Scientist: We start with a nanobody against a DUF1579 domain-containing protein.

The target sequence is: MRTICLAPAIALFALSAPATAQSAYSCADTPGFHDFDFWLGNWSVTDRATGKHAGENRIEAIEAHCALVETWAGNGGSTGMSLNLYNPVTARWRQVWVSAGGYSIDIEGRLKDGAMVLEGSIFYYGQPAAIPFRGTWSAEADGSVRQYFQQYDAKTSTWNDWFDGRYERVKAVPQP

The starting nanobody is: EVQLVESGGGLVQAGGSLRLSCVASGIKVRYAMLAWYRQPPGNERDWVATIFSEKIQYADSVKGRFTVSRDNAKNTLYLQMNSLEPEDTATYYCWDIVNDIWGQGTLVTVSS

Computed backbone of the complex, before any changes:
């Protein structure tokens, strides 16, 4: 005699947010989400230390201006991507960069005096510790951007240049 | 579609004042990175000022005489020009830096 137990099906009800709260929020209409807009566009990037072309970068707004995505194509075939988001709860920006070169960057901070100033860590895959890392994107008066990244060297107690790039927009053909 | 329309240019005597307007559509002036440039007769465009967020930068030749401001409700960028000199004679343009859109310009003539 085998007893068959029929268990009742319990429907799981997901709690949903109120419809009015979901329909009312707009990142595009919230000032902090525009702090990094100076970086939007298609860019030719020059290494300022060497004067040589470093690569091409594309920065696009996604999710109705809730975030920016970076797509980098370096000379010699290096590549990477970043996600850049403003958190209005903390009033802070965060960038996470990943590269097929086997490292990532995770930095956060805020816009100060026309420059995005982010600090955190770089992680080289296969190394045991995070390394202090900092970066500044400066919106220049001519519409260019300077990206200045430094990495901490604990052996010398110094911040060493990691990348110092000049961004120049890929221009549309001028009309007479 | 982004459009910028300058107005307020004209003839003014040296020492005088003018306010230029740049009315925008297709962007919000509040969030935009915008610049004023000027083109003197027979010359290239010269940078005058740039505004983004709370930061305003001025060319040395106009510091203390020119002031940039905006009216977010009217979606308008202003250039207040005081103590005008004959060297300020130019066509003045506003520029949406991120979208690379220029206005058509407004002529300012400063007579001695």

How does it sit?

Colleague: Every structure and outcome here comes from a computer prediction, with nothing measured in a lab. Numbering is sequential along each chain, not by an antibody scheme.

In the binder's CDR1, Lys28 forms a salt bridge with target Asp29, Tyr31 rests on Pro31 and His34, and Met33 meets Ala139. Framework Trp47 and CDR2's Thr50 lie against target Ala141, with Thr50 hydrogen-bonding to its backbone. CDR2's Phe52 and Lys55 contact target Phe38 and Asp113. In CDR3, Trp95, Ile97 and Val98 meet target Asp142, Gly143 and Arg169, respectively.

Scientist: What do the binder replacements Arg30Glu and Ser53Asn do?

Colleague: Predicted affinity is much higher, and this candidate becomes the working design. Asn53 settles against target Leu111, which serine only grazed, while position 30 still just brushes Pro31. Binder Val98 shifts from target Arg169 to Leu40, and Lys28 loses its salt bridge. Neither replacement can be credited alone.

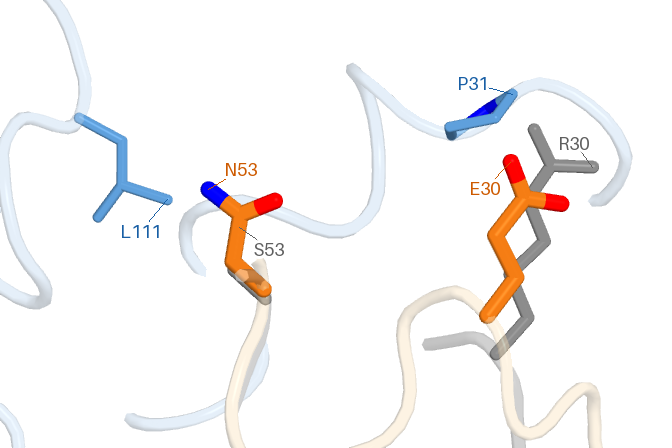
Ser53Asn and Arg30Glu near target Pro31 and Leu111, with old side chains gray, new ones orange and target residues blue. Dashes in these pictures mark polar contacts in a single prediction; a bond that most other predictions lack is treated as absent in the text.

Scientist: What about Tyr31Gln with Glu54Arg?

Colleague: Predicted binding is much weaker. Tyr31 lay on target Pro31 and His34 and hydrogen-bonded to Ala28's backbone, while CDR2's Glu54 had no stable partner. The candidate cannot be placed reliably, so its new contacts are unknown.

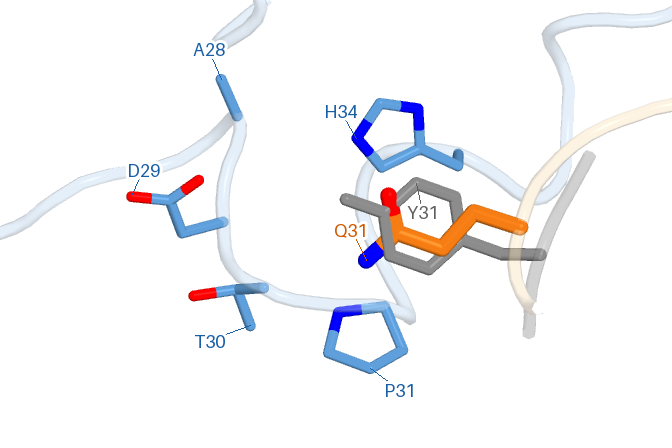
Tyr31Gln beside target Ala28, Pro31 and His34.

Scientist: And Glu54Tyr with Gln57Leu?

Colleague: That scores far below the working design. Of these CDR2 residues, only Gln57 had a steady contact, with target Ala141. Both become more hydrophobic, but without a dependable pose the cause is unclear.

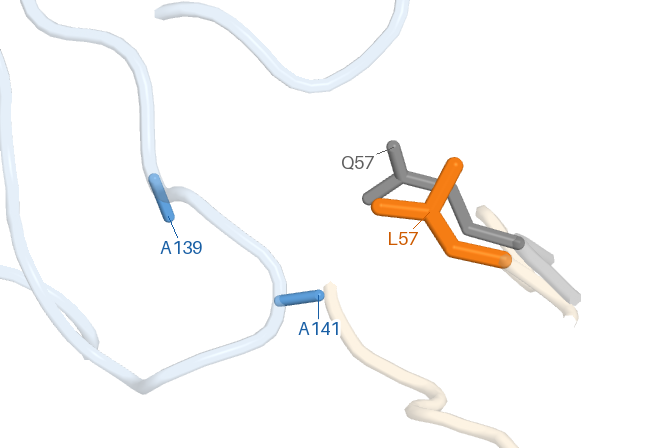
Gln57Leu near target Ala139 and Ala141.

Scientist: How do Asn53Ile and Ile97Phe fare?

Colleague: The pair is predicted to be very damaging. Asn53 leaned on target Leu111, and Ile97 skimmed Ala141, Gly143 and Arg169. A rigid ring might not fit there, though the candidate's placement is too uncertain to tell.

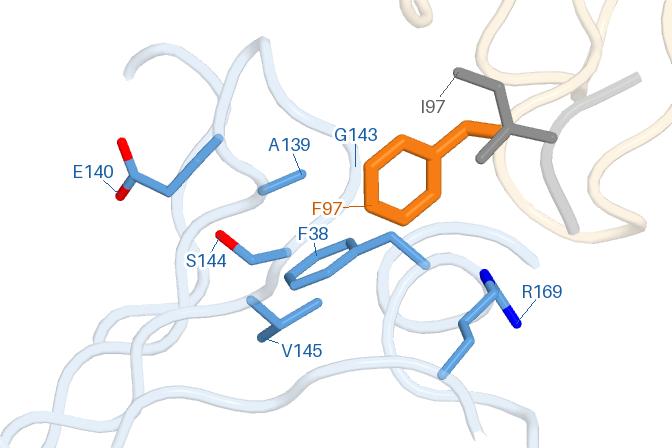
Ile97Phe near target Phe38, Gly143 and Arg169.

Scientist: What happens with Tyr31His and Val98Phe?

Colleague: Predicted affinity is far lower. The ring facing target Pro31 and His34 becomes smaller and more polar, while the side chain facing Leu40 grows. Either could spoil the fit, and no clear binding arrangement emerges.

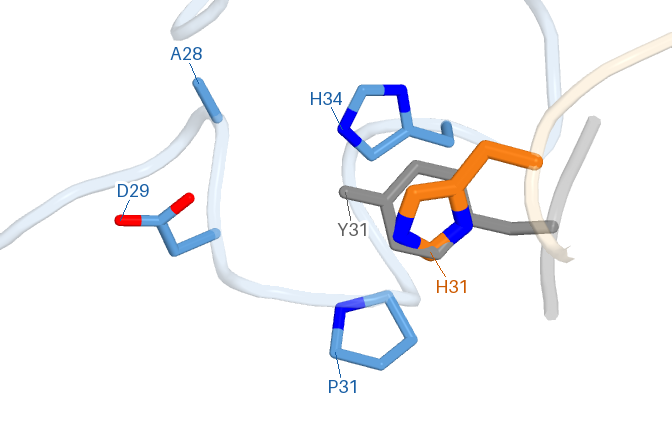
Tyr31His beside target Ala28, Pro31 and His34.

Scientist: And Tyr31Asn with Thr50Trp?

Colleague: Predicted binding is far weaker, with no trustworthy pose. Besides losing the tyrosine, the binder gives up a small residue hydrogen-bonded to target Ala141's backbone. Tryptophan is plausibly too large so close to that loop.

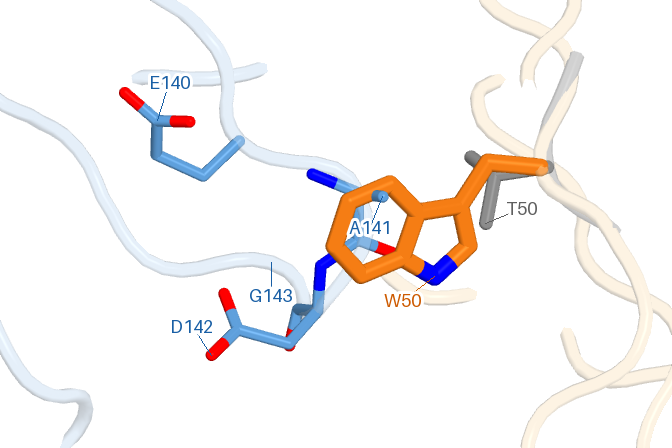
Thr50Trp, overlaid on the earlier design's pose, near target Ala141 and Asp142.

Scientist: What of Glu30Arg with Met33Gln?

Colleague: It scores far below the working design and has no settled placement. Glu30 only brushed target Pro31, and Met33 grazed Phe38, Ala139, Glu140 and Gly143. Polar glutamine may suit that largely nonpolar patch poorly, but restoring arginine could also matter.

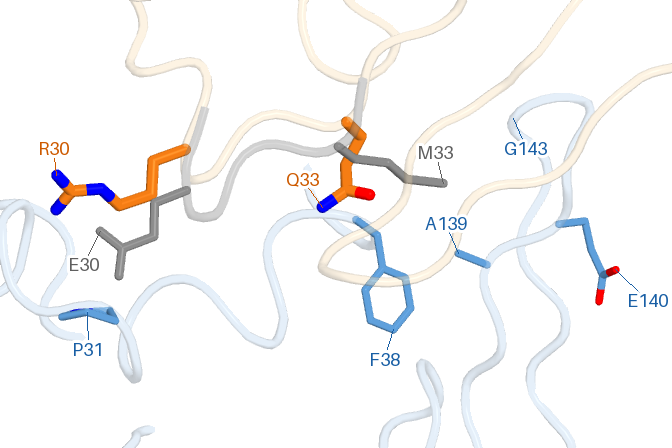
Met33Gln and Glu30Arg near target Pro31, Phe38 and Ala139.

Scientist: How about Asn53Tyr and Val98Tyr?

Colleague: They are predicted to be strongly damaging together. Large rings replace compact side chains against target Leu111 and Leu40. Crowding is possible, but there is no reliable structure to show it.

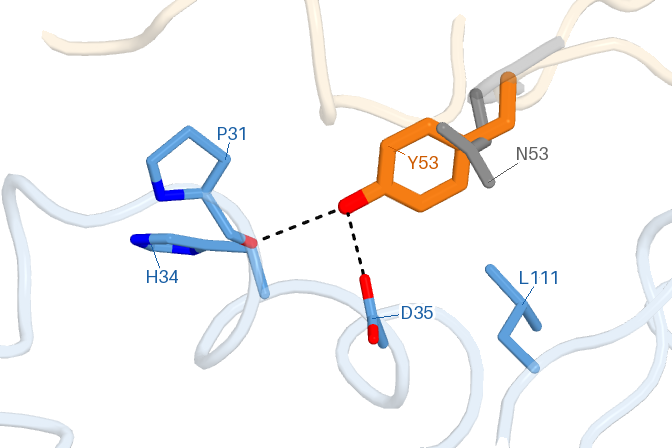
Asn53Tyr near target Pro31, Asp35 and Leu111.

Scientist: And Met33Leu with Asn53Arg?

Colleague: Predicted binding is stronger, making this the working design. Where asparagine met target Leu111, Arg53 forms a salt bridge with Asp35, lies against Pro31 and hydrogen-bonds to its backbone. Leu33 merely grazes target Phe38. Arginine's reach and positive charge look like the explanation, although its effect is not isolated.

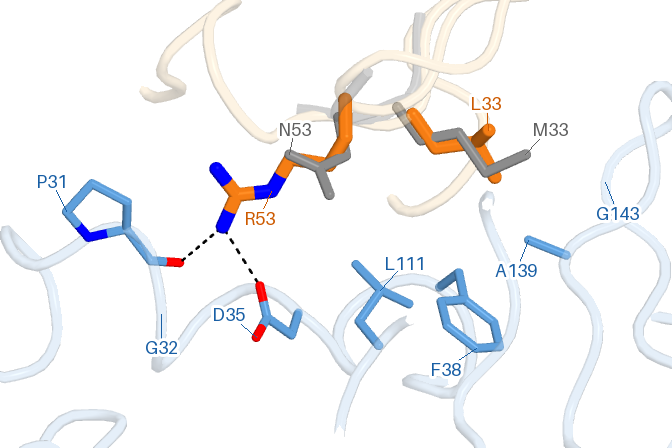
Asn53Arg and Met33Leu near target Pro31, Asp35 and Phe38.

Scientist: What do Tyr31His and Gln57Arg give?

Colleague: Much lower predicted affinity. His31 stays on target Pro31 and His34 but loses the Ala28 hydrogen bond. Arg57 keeps the contact with target Ala141, adding a salt bridge to Glu140 and a hydrogen bond to Ala139's backbone. Binder Lys55 gains a salt bridge to Asp113, and Phe52 trades target Gly114 for Asp35. With such gains, the contacts do not readily explain the drop.

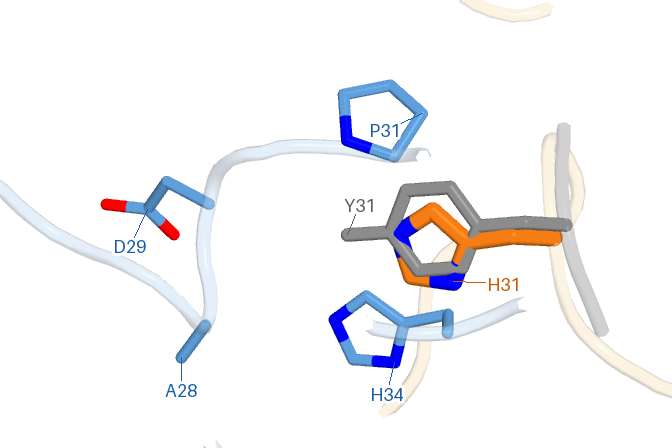
Tyr31His beside target Ala28, Asp29, Pro31 and His34.

Scientist: And Tyr31Val with Ile97Leu?

Colleague: The pair is predicted to be tolerated, scoring about level, so the working design stays. Val31 retains target Pro31 and His34 without the Ala28 hydrogen bond, and Leu97 touches Asp142 as well as Gly143. That bond therefore seems dispensable, unless leucine compensates.

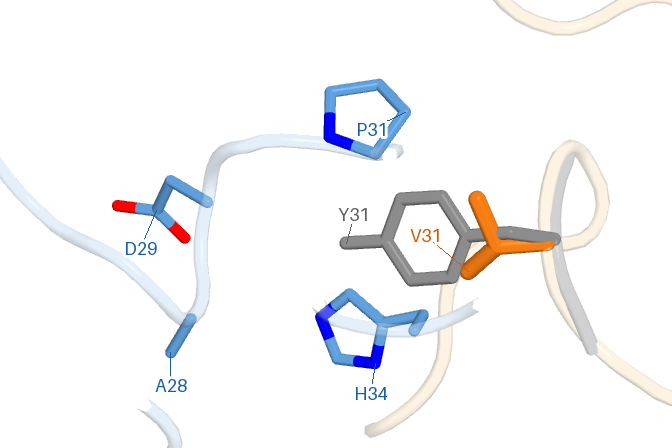
Tyr31Val beside target Ala28, Pro31 and His34.

Scientist: What about Leu33Phe with Arg53Gln?

Colleague: Predicted affinity is essentially unchanged, and the candidate is set aside. Phe33 sits against target Phe38, Ala139 and Gly143, where leucine made little contact. Gln53 hydrogen-bonds to target Asp35 and meets Leu111, but lacks arginine's salt bridge and Pro31 contacts. A gain and a loss may cancel.

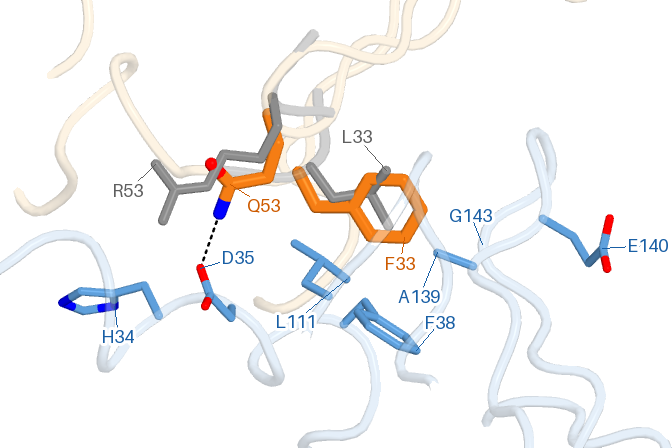
Arg53Gln and Leu33Phe near target Asp35, Phe38, Leu111 and Ala139.

Scientist: And Lys28Arg with Leu33Phe?

Colleague: This scores above the working design and takes its place. Phe33 again covers target Phe38, Ala139 and Gly143, now with Arg53 retained. Binder Phe52 gains contact with Asp35, while Ile97 loosens from Gly143. Neither residue at 28 has a steady partner, so I suspect the aromatic packing helps, without excluding a role for Arg28.

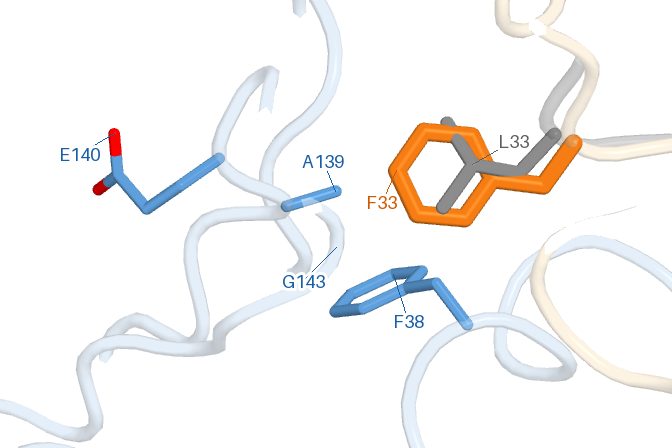
Leu33Phe near target Phe38, Ala139 and Gly143.

Scientist: How do Ile97Val and Val98Tyr compare?

Colleague: Predicted binding is much weaker, and the pose is uncertain. Ile97 made only glancing contacts, while Val98 rested on target Leu40. Another ring at 98 accompanies a steep fall, suggesting limited room.

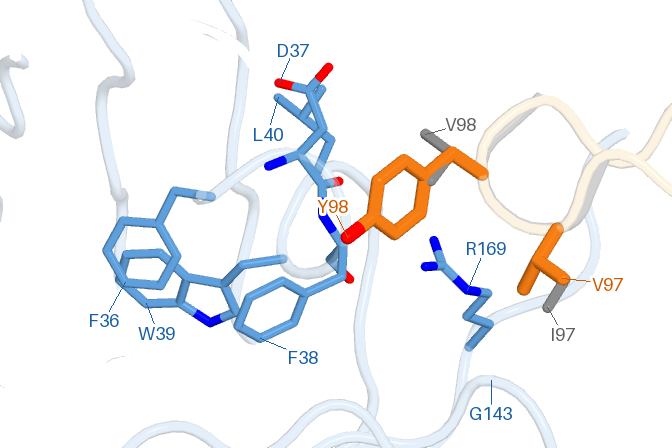
Val98Tyr and Ile97Val, overlaid on the earlier design's pose, near target Leu40, Gly143 and Arg169.

Scientist: What about Phe52Leu with Ile97Val?

Colleague: Predicted affinity is far lower. Phe52 spanned target Asp35, Phe38, Leu111 and Gly114, whereas leucine only skims Phe38, Gly114 and Ala139. Val97 meets target Gly143, but binder Phe33 loses its packing there, as does Thr50 at Ala141. The broad ring at 52 may help seat its neighbors.

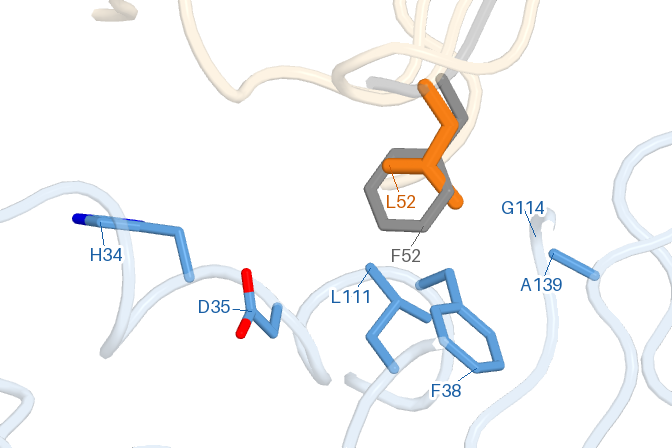
Phe52Leu near target Asp35, Phe38, Leu111 and Gly114.

Scientist: And Thr50Leu with Lys55Asp?

Colleague: That is predicted to be severely damaging, leaving no credible pose. Leucine lacks threonine's hydroxyl for bonding to target Ala141's backbone. Lys55 lay against target Asp113 and Gly114, where a negative charge could be repelled. Either change might be responsible.

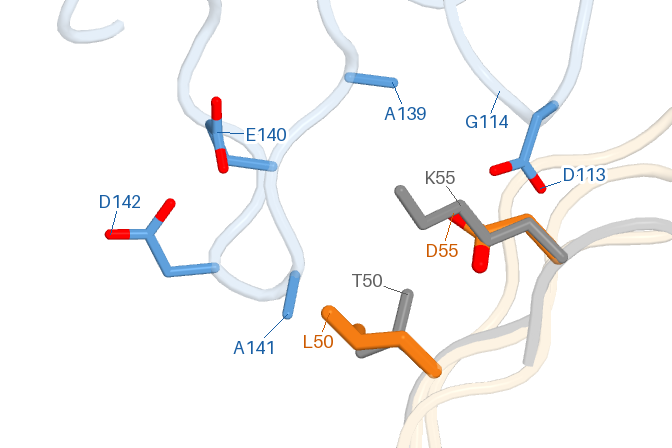
Lys55Asp and Thr50Leu, overlaid on the earlier design's pose, near target Asp113, Gly114 and Ala141.

Scientist: What comes of Lys55Arg and Val98Trp?

Colleague: The candidate scores far below the working design and cannot be positioned with confidence. Arginine preserves the positive charge near target Asp113, so bulky tryptophan beside Leu40 is the likelier cause.

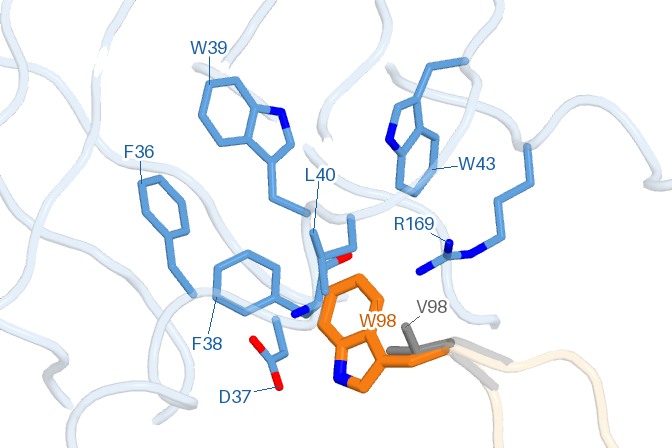
Val98Trp, overlaid on the earlier design's pose, near target Leu40 and Arg169.

Scientist: And Phe33Tyr with Ile97His?

Colleague: Predicted binding is much weaker. Tyr33 keeps target Phe38 and Ala139 and hydrogen-bonds to Glu140's backbone, but leaves Gly143, which His97 now contacts. Binder Arg53 loses its hydrogen bond to Pro31. Burying polar groups here may cost more than the new bond returns.

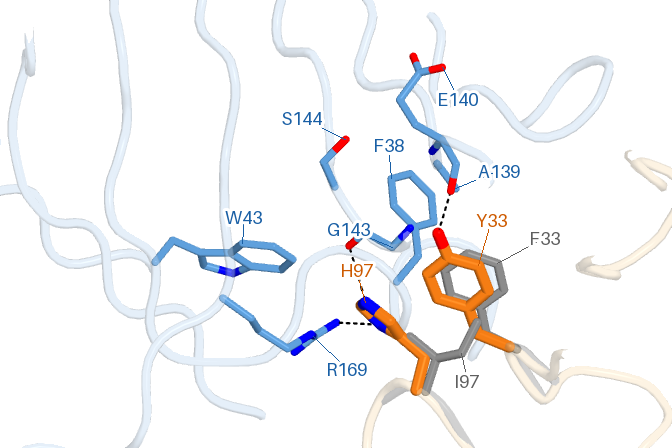
Phe33Tyr and Ile97His near target Phe38, Ala139, Glu140 and Gly143.

Scientist: Which design comes out best overall?

Colleague: The one carrying Lys28Arg, Arg30Glu, Met33Phe and Ser53Arg relative to the start. Its predicted affinity is much higher than the starting design's, and its interface is modelled confidently.

Its sequence is: EVQLVESGGGLVQAGGSLRLSCVASGIRVEYAFLAWYRQPPGNERDWVATIFREKIQYADSVKGRFTVSRDNAKNTLYLQMNSLEPEDTATYYCWDIVNDIWGQGTLVTVSS

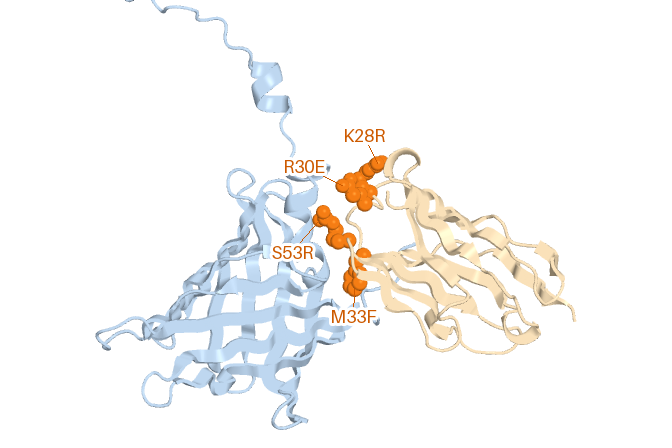
The whole final complex, with the target pale blue, the binder pale orange and side chains that differ from the start as orange spheres.

Scientist: So what does this target want from a binder?

Colleague: The predictions favor phenylalanines at binder positions 33 and 52 around target Phe38, and a long, positive Arg53 reaching Asp35 and Pro31's backbone. They favor keeping Trp47 and small, hydrogen-bonding Thr50 at target Ala141, Lys55 beside Asp113, and compact Val98 against Leu40. Near target Pro31, they favor Glu30 and Tyr31, with valine at 31 tolerated alongside Leu97.

Because the replacements come in pairs, the warnings are inferences. The predictions lean against rings at binder positions 50, 97 and 98, glutamine, asparagine or histidine at 31, polar groups at 33, a smaller side chain at 52, and a negative charge at 55.